# Design review: a nanobody against a Mailhella sulfur relay protein

The target is a TusE/DsrC/DsvC family sulfur relay protein from Mailhella.

Target sequence: MAEVSYEGKTFEVDEDGFLLRFDDWCPEWLDYVKESEGIAELSDDHKKVIDFLQDYYKKNGIAPMVRIMTKNTGYKLKDIYALFPSGPGKGACKMAGLPKPTGCV

Starting nanobody, numbered sequentially along the chain: QVQLVESGGGLVQAGGSLRLSCGASGTLSVLNVMGWYRQASGKQRELVASIRIDGTASYADSVKGRFTISRDNAKNTVYLQMNSLKPEDTAVYYCKAILYGRAGDEFYWGQGTQVTVSS

All structures and effects described here come from computational prediction and comparison of modelled interfaces, not from measurement.

Mutant 1. With methionine in place of the binder's Phe107, in CDR3, predicted binding is improved. Methionine lies against the target's Tyr6 and Tyr32 just as phenylalanine does, and the binder's Ile98 gains a contact with target Glu35. The flexible side chain may fit these tyrosines better than a rigid ring, letting the loop settle. This mutant becomes the baseline.

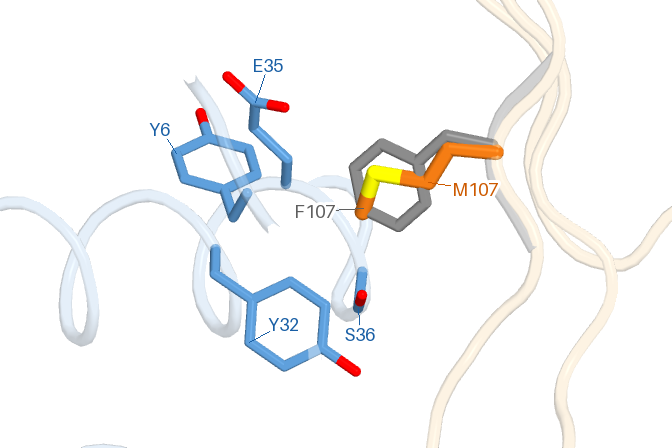
Methionine in place of Phe107 near target Tyr6, Tyr32, Glu35 and Ser36, with the old side chain gray, the new one orange and target residues blue. The close-ups each come from a single predicted structure, whose polar contacts are dashed; some don't hold up in repeat predictions, and the text doesn't count them.

Mutant 2. With histidine in place of Ser58, in CDR2, predicted binding is greatly reduced. The serine sits against target Ile39 and Ala40 and hydrogen-bonds to the Ala40 backbone, whereas the mutant cannot be placed reliably on the target. A ring is probably too bulky for so close an approach to the main chain. Ser58 stays.

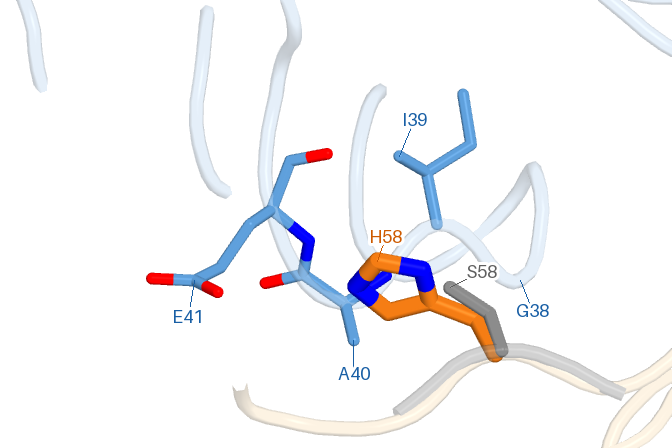
Histidine in place of Ser58, overlaid on the baseline pose beside target Gly38, Ile39, Ala40 and Glu41.

Mutant 3. Tyrosine in place of Arg52 (CDR2), with histidine in place of Gly104 and methionine in place of Asp105 (both CDR3), underperforms badly in silico. In the baseline, Arg52 hydrogen-bonds to the backbone of target Glu37 and rests on Pro85, while Gly104 only grazes target Val4 and Tyr32. Asp105 bonds to target Ser36 and, through its backbone, to Tyr32. No dependable complex emerges for the mutant. Losing polar anchors in both loops could explain this, but the replacements cannot be judged separately, and none is kept.

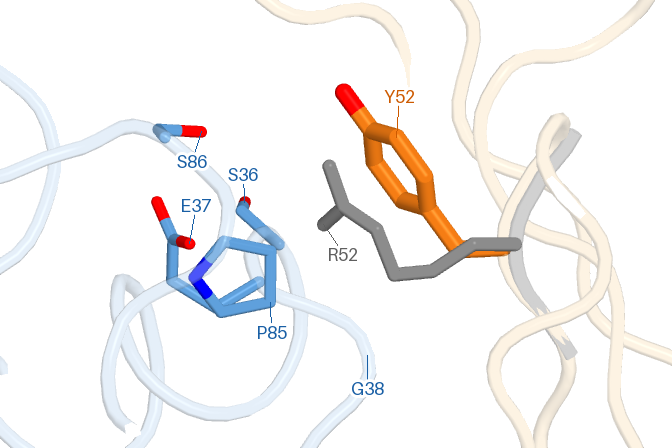
Tyrosine in place of Arg52, overlaid on the baseline pose near target Glu37, Gly38 and Pro85.

Mutant 4. Glutamate in place of Ala103, in CDR3, leaves predicted binding sharply reduced. The alanine touches target Glu15, which lies between Asp14 and Asp16. The mutant's position on the target is uncertain, but repulsion between the added carboxylate and this acidic loop is a likely cause. The baseline stands.

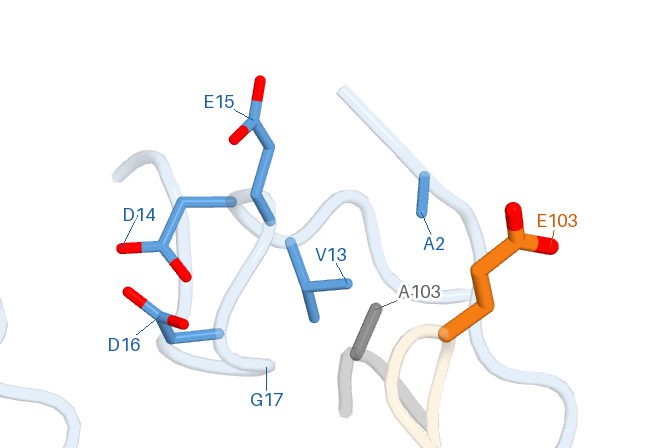
Glutamate in place of Ala103, overlaid on the baseline pose beside target Asp14, Glu15 and Asp16.

Mutant 5. Glutamine in place of Ser50, isoleucine in place of Arg52 and serine in place of Tyr100 together underperform by a wide margin in silico. In the baseline, Ser50 of CDR2 lies against target Gly38, Arg52 bonds to the Glu37 backbone, and Tyr100 of CDR3 leans on target Ser36 and bonds to its backbone. All the replacements thus disturb one short stretch of the target, and the model finds no convincing arrangement. Which matters most is unresolved, and the set is dropped.

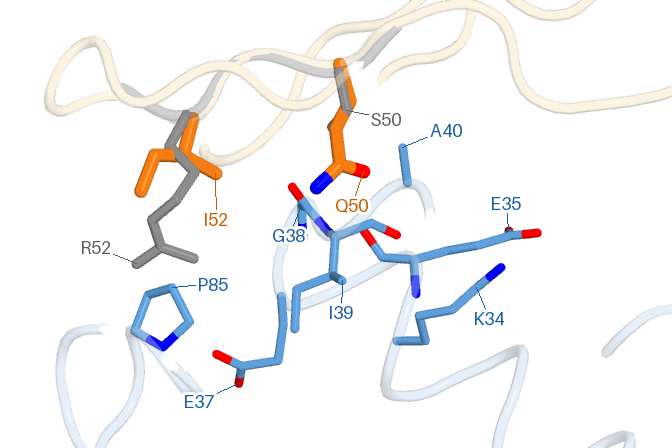
Isoleucine in place of Arg52 and glutamine in place of Ser50, overlaid on the baseline pose near target Glu37, Gly38 and Pro85.

Mutant 6. With proline in place of Ala103, predicted binding is essentially unchanged. The contact with target Glu15 gives way to contacts with the strand residues Ala2 and Val13, apparently an even trade. Set beside mutant 4, this suggests that the position accepts a compact, uncharged residue far more readily than an acid. The baseline keeps alanine.

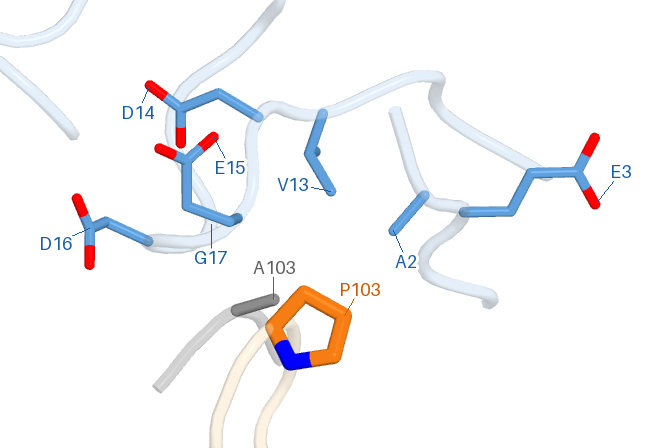
Proline in place of Ala103, with target Ala2, Val13 and Glu15 among the residues drawn.

Mutant 7. With tryptophan in place of Ser50, leucine in place of Ser58 and arginine in place of Tyr59, all in CDR2, predicted binding is heavily reduced. The serines lie close along the target loop from Gly38 to Ala40, while Tyr59 just brushes Ala40 and Glu41. The mutant has no trustworthy docked structure. Crowding at the serine positions would agree with mutant 2, although the arginine may also contribute. None of these is carried forward.

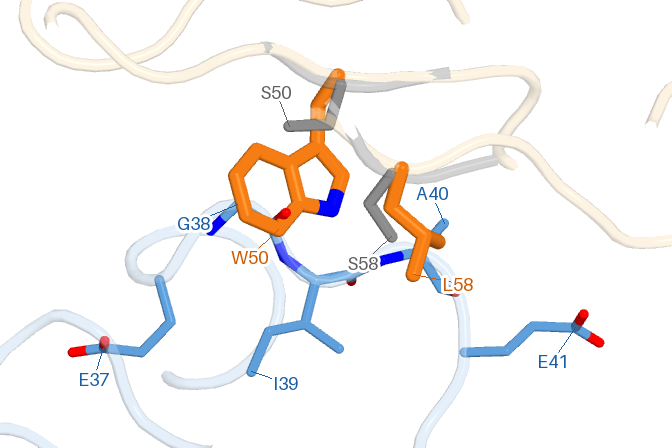
Leucine in place of Ser58 and tryptophan in place of Ser50, overlaid on the baseline pose along target Glu37 to Glu41.

Mutant 8. Tyrosine in place of Arg102, in CDR3, underperforms severely in silico. The arginine forms a salt bridge with target Asp16, whereas tyrosine makes only glancing contact with Glu15 and Asp16. As the sole replacement, it is good evidence that this acidic loop favors a positive partner over a neutral ring. Arg102 is retained.

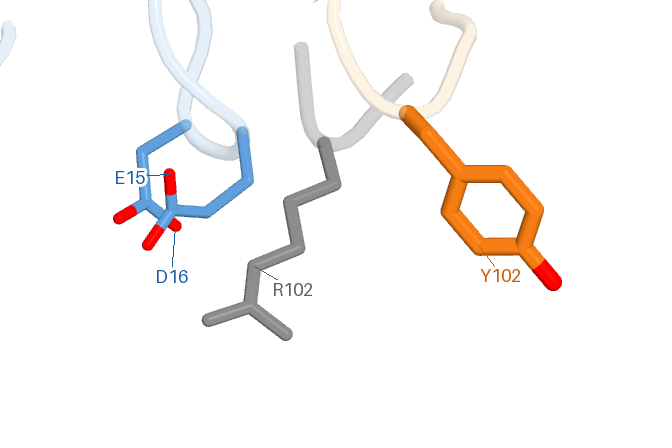
Tyrosine in place of Arg102 beside target Glu15 and Asp16.

Mutant 9. With aspartate in place of Gly101, also in CDR3, predicted binding is reduced by a large margin. Neither residue has a lasting contact with the target, but the binder's Ile98 loses its contact with target Glu35. The effect therefore seems indirect: the loop may need glycine's backbone freedom, or may suffer from extra negative charge near an acidic surface. Glycine stays.

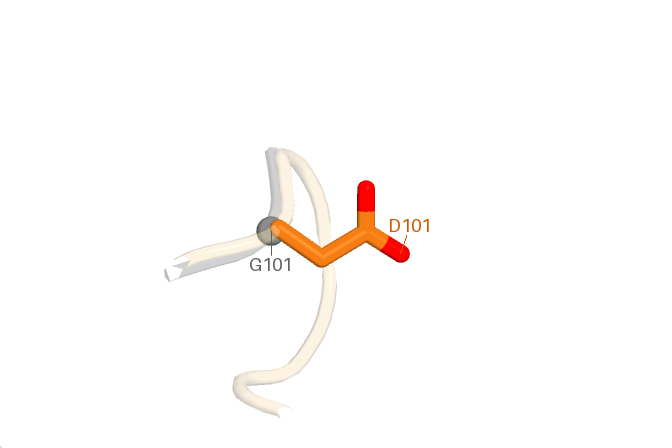
Aspartate in place of Gly101, with no target residue near enough to be drawn.

Mutant 10. Glycine in place of Ser50, glutamate in place of Arg52 and threonine in place of Asp105 leave predicted binding greatly reduced. The original residues meet target Gly38, Glu37 and Pro85 from CDR2, and Tyr32 and Ser36 from CDR3. The model cannot settle on a placement for the mutant. Reversing the charge next to target Glu37 is a plausible cause, though it is not tested alone. The baseline is unaltered.

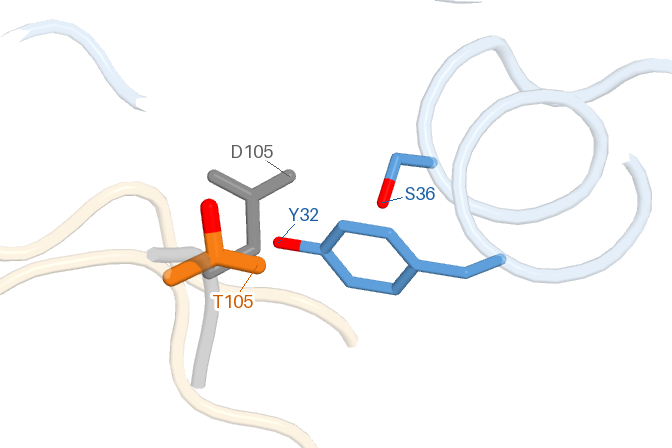
Threonine in place of Asp105, overlaid on the baseline pose beside target Tyr32 and Ser36.

Mutant 11. Tryptophan in place of Ser58 strongly underperforms in silico. The serine's close fit against target Ile39 and Ala40, with its bond to the Ala40 backbone, gives way to a complex too uncertain to interpret. Histidine and tryptophan now give the same result as single replacements, which points to a site with little spare room. Serine remains.

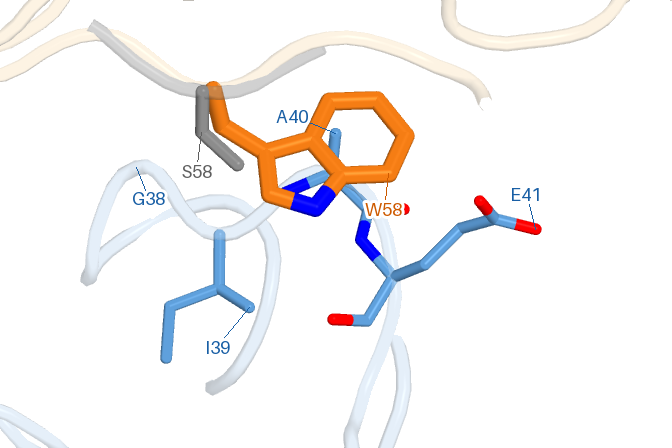
Tryptophan in place of Ser58, overlaid on the baseline pose beside target Gly38 to Glu41.

Mutant 12. Arginine in place of Thr56, in CDR2, outperforms the baseline in silico. Threonine has no consistent contact with the target. Arginine reaches far enough to hydrogen-bond to the backbone of Tyr81, in a target helix, and to lie against Pro85. The gain probably comes from pairing a long aliphatic stem with a hydrogen-bond donor at its tip, which widens the interface. This mutant is the new baseline.

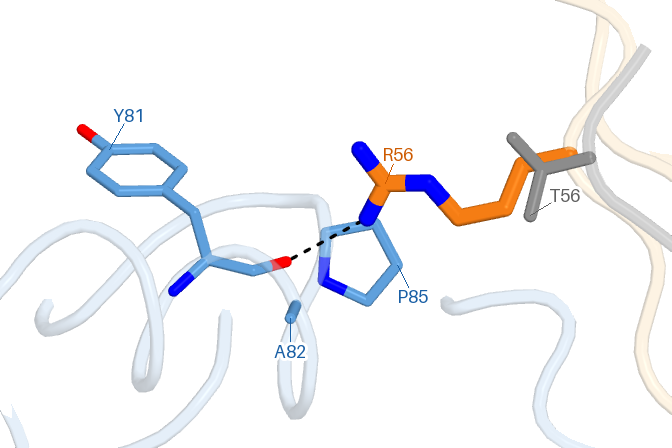
Arginine in place of Thr56 near target Tyr81, Ala82 and Pro85.

Mutant 13. With methionine in place of Arg56, aspartate in place of Tyr59 and isoleucine in place of Ala103, predicted binding is reduced. Methionine still meets target Pro85 but loses the bond to the Tyr81 backbone. Aspartate skims target Ala40 and no longer reaches Glu41, isoleucine shifts from target Glu15 to Ala2, and the binder's Arg52 gains packing against target Glu37. The lost hydrogen bond or the added acid could account for the decline, but neither is isolated. The baseline holds.

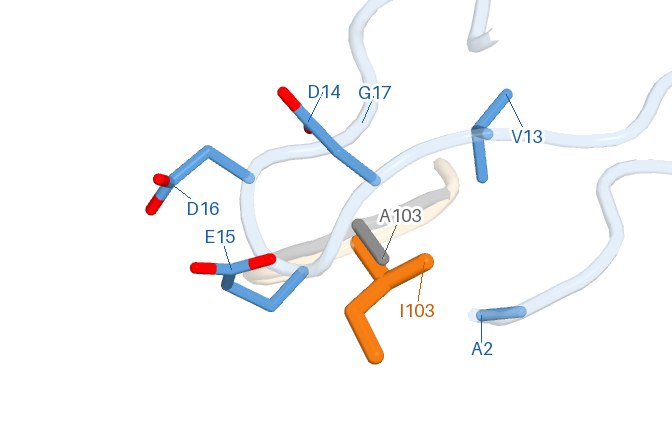
Isoleucine in place of Ala103, with target Ala2, Val13 and Glu15 among the residues drawn.

Mutant 14. Alanine in place of Ser50 leaves predicted binding about unchanged. It sits against target Gly38 as serine does, so the hydroxyl appears dispensable. A small side chain may be all this position needs, although glutamine, tryptophan and glycine appear only alongside other replacements. Serine is kept.

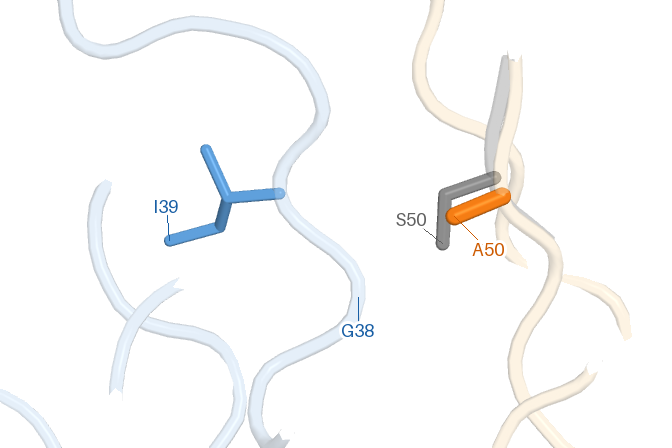
Alanine in place of Ser50 beside target Gly38 and Ile39.

Mutant 15. With lysine in place of Arg52, tyrosine in place of Arg56 and proline in place of Asp105, predicted binding is drastically reduced. In this baseline, Arg52 forms a salt bridge with target Glu37 as well as bonding to its backbone, and both arginines flank Pro85. The mutant yields no reliable binding geometry. Lysine preserves the charge but not arginine's broad hydrogen-bonding head, tyrosine may not reproduce the bond to target Tyr81, and proline can neither supply a backbone NH nor replace the side-chain bond to target Ser36. Any of these could matter, and all are discarded.

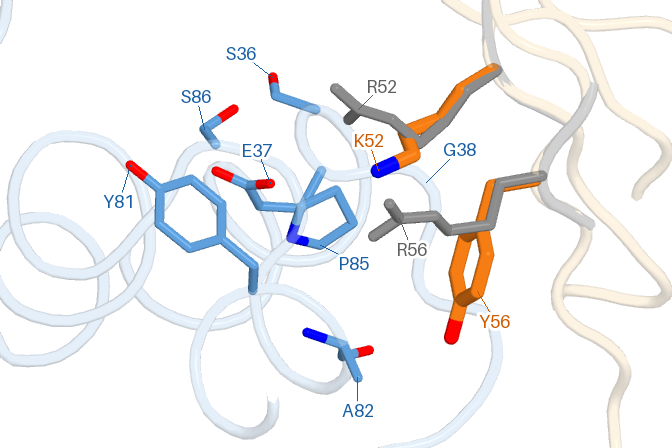
Lysine in place of Arg52 and tyrosine in place of Arg56, overlaid on the baseline pose near target Glu37, Tyr81 and Pro85.

Mutant 16. Serine in place of Leu28 and arginine in place of Ser29, both in CDR1, with histidine in place of Tyr100, together outperform the baseline in silico. The CDR1 positions make no persistent target contact before or after. Histidine keeps tyrosine's hydrogen bond to the backbone of target Ser36 and swaps packing against that residue for a bond to its side chain. The binder's Asp105 also gains packing against target Tyr32, while Ala103 loses touch with Glu15. Histidine offers the most visible explanation, but an indirect CDR1 effect, such as added positive charge, cannot be excluded. The whole set is adopted.

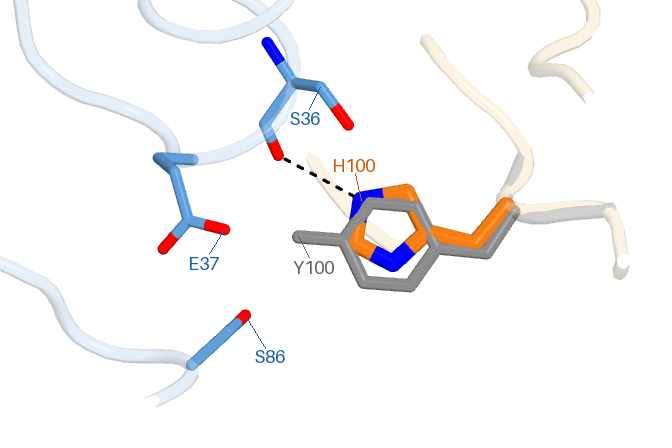
Histidine in place of Tyr100 near target Ser36, Glu37 and Ser86.

Mutant 16 is the best design overall, carrying Ser28, Arg29, Arg56, His100 and Met107. Its predicted binding is greatly improved over the start, and its interface is modelled with confidence.

Final sequence: QVQLVESGGGLVQAGGSLRLSCGASGTSRVLNVMGWYRQASGKQRELVASIRIDGRASYADSVKGRFTISRDNAKNTVYLQMNSLKPEDTAVYYCKAILHGRAGDEMYWGQGTQVTVSS

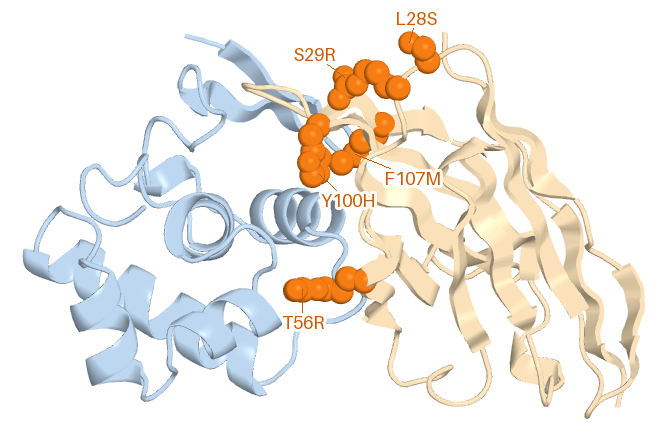
The final complex, with the target pale blue, the binder pale orange and side chains that differ from the start as orange spheres.

The predictions favor a binder that meets this target's acidic patches with positive side chains. Binder Arg102, the best supported by a single replacement, bridges to target Glu15 and Asp16 in the final model. Arg52 pairs with target Glu37, though it is only ever replaced in combination. Target Glu35 is held by the binder's Lys96, Tyr37 and Ile98, none of which is varied.

Elsewhere, the models favor hydrogen bonds and a close fit. Binder position 56 benefits from a long donor such as arginine that reaches the target's Tyr81 backbone and covers Pro85. His100 and Asp105 supply polar partners for target Ser36, and methionine at 107 suits target Tyr6 and Tyr32 better than phenylalanine. Along target Gly38 to Ala40, small residues appear best: serine or alanine at binder position 50, and serine at 58.

The predictions argue against bulky rings at binder position 58, a neutral aromatic at 102, and acids at 101 or 103, where glycine and a compact uncharged residue, respectively, serve well.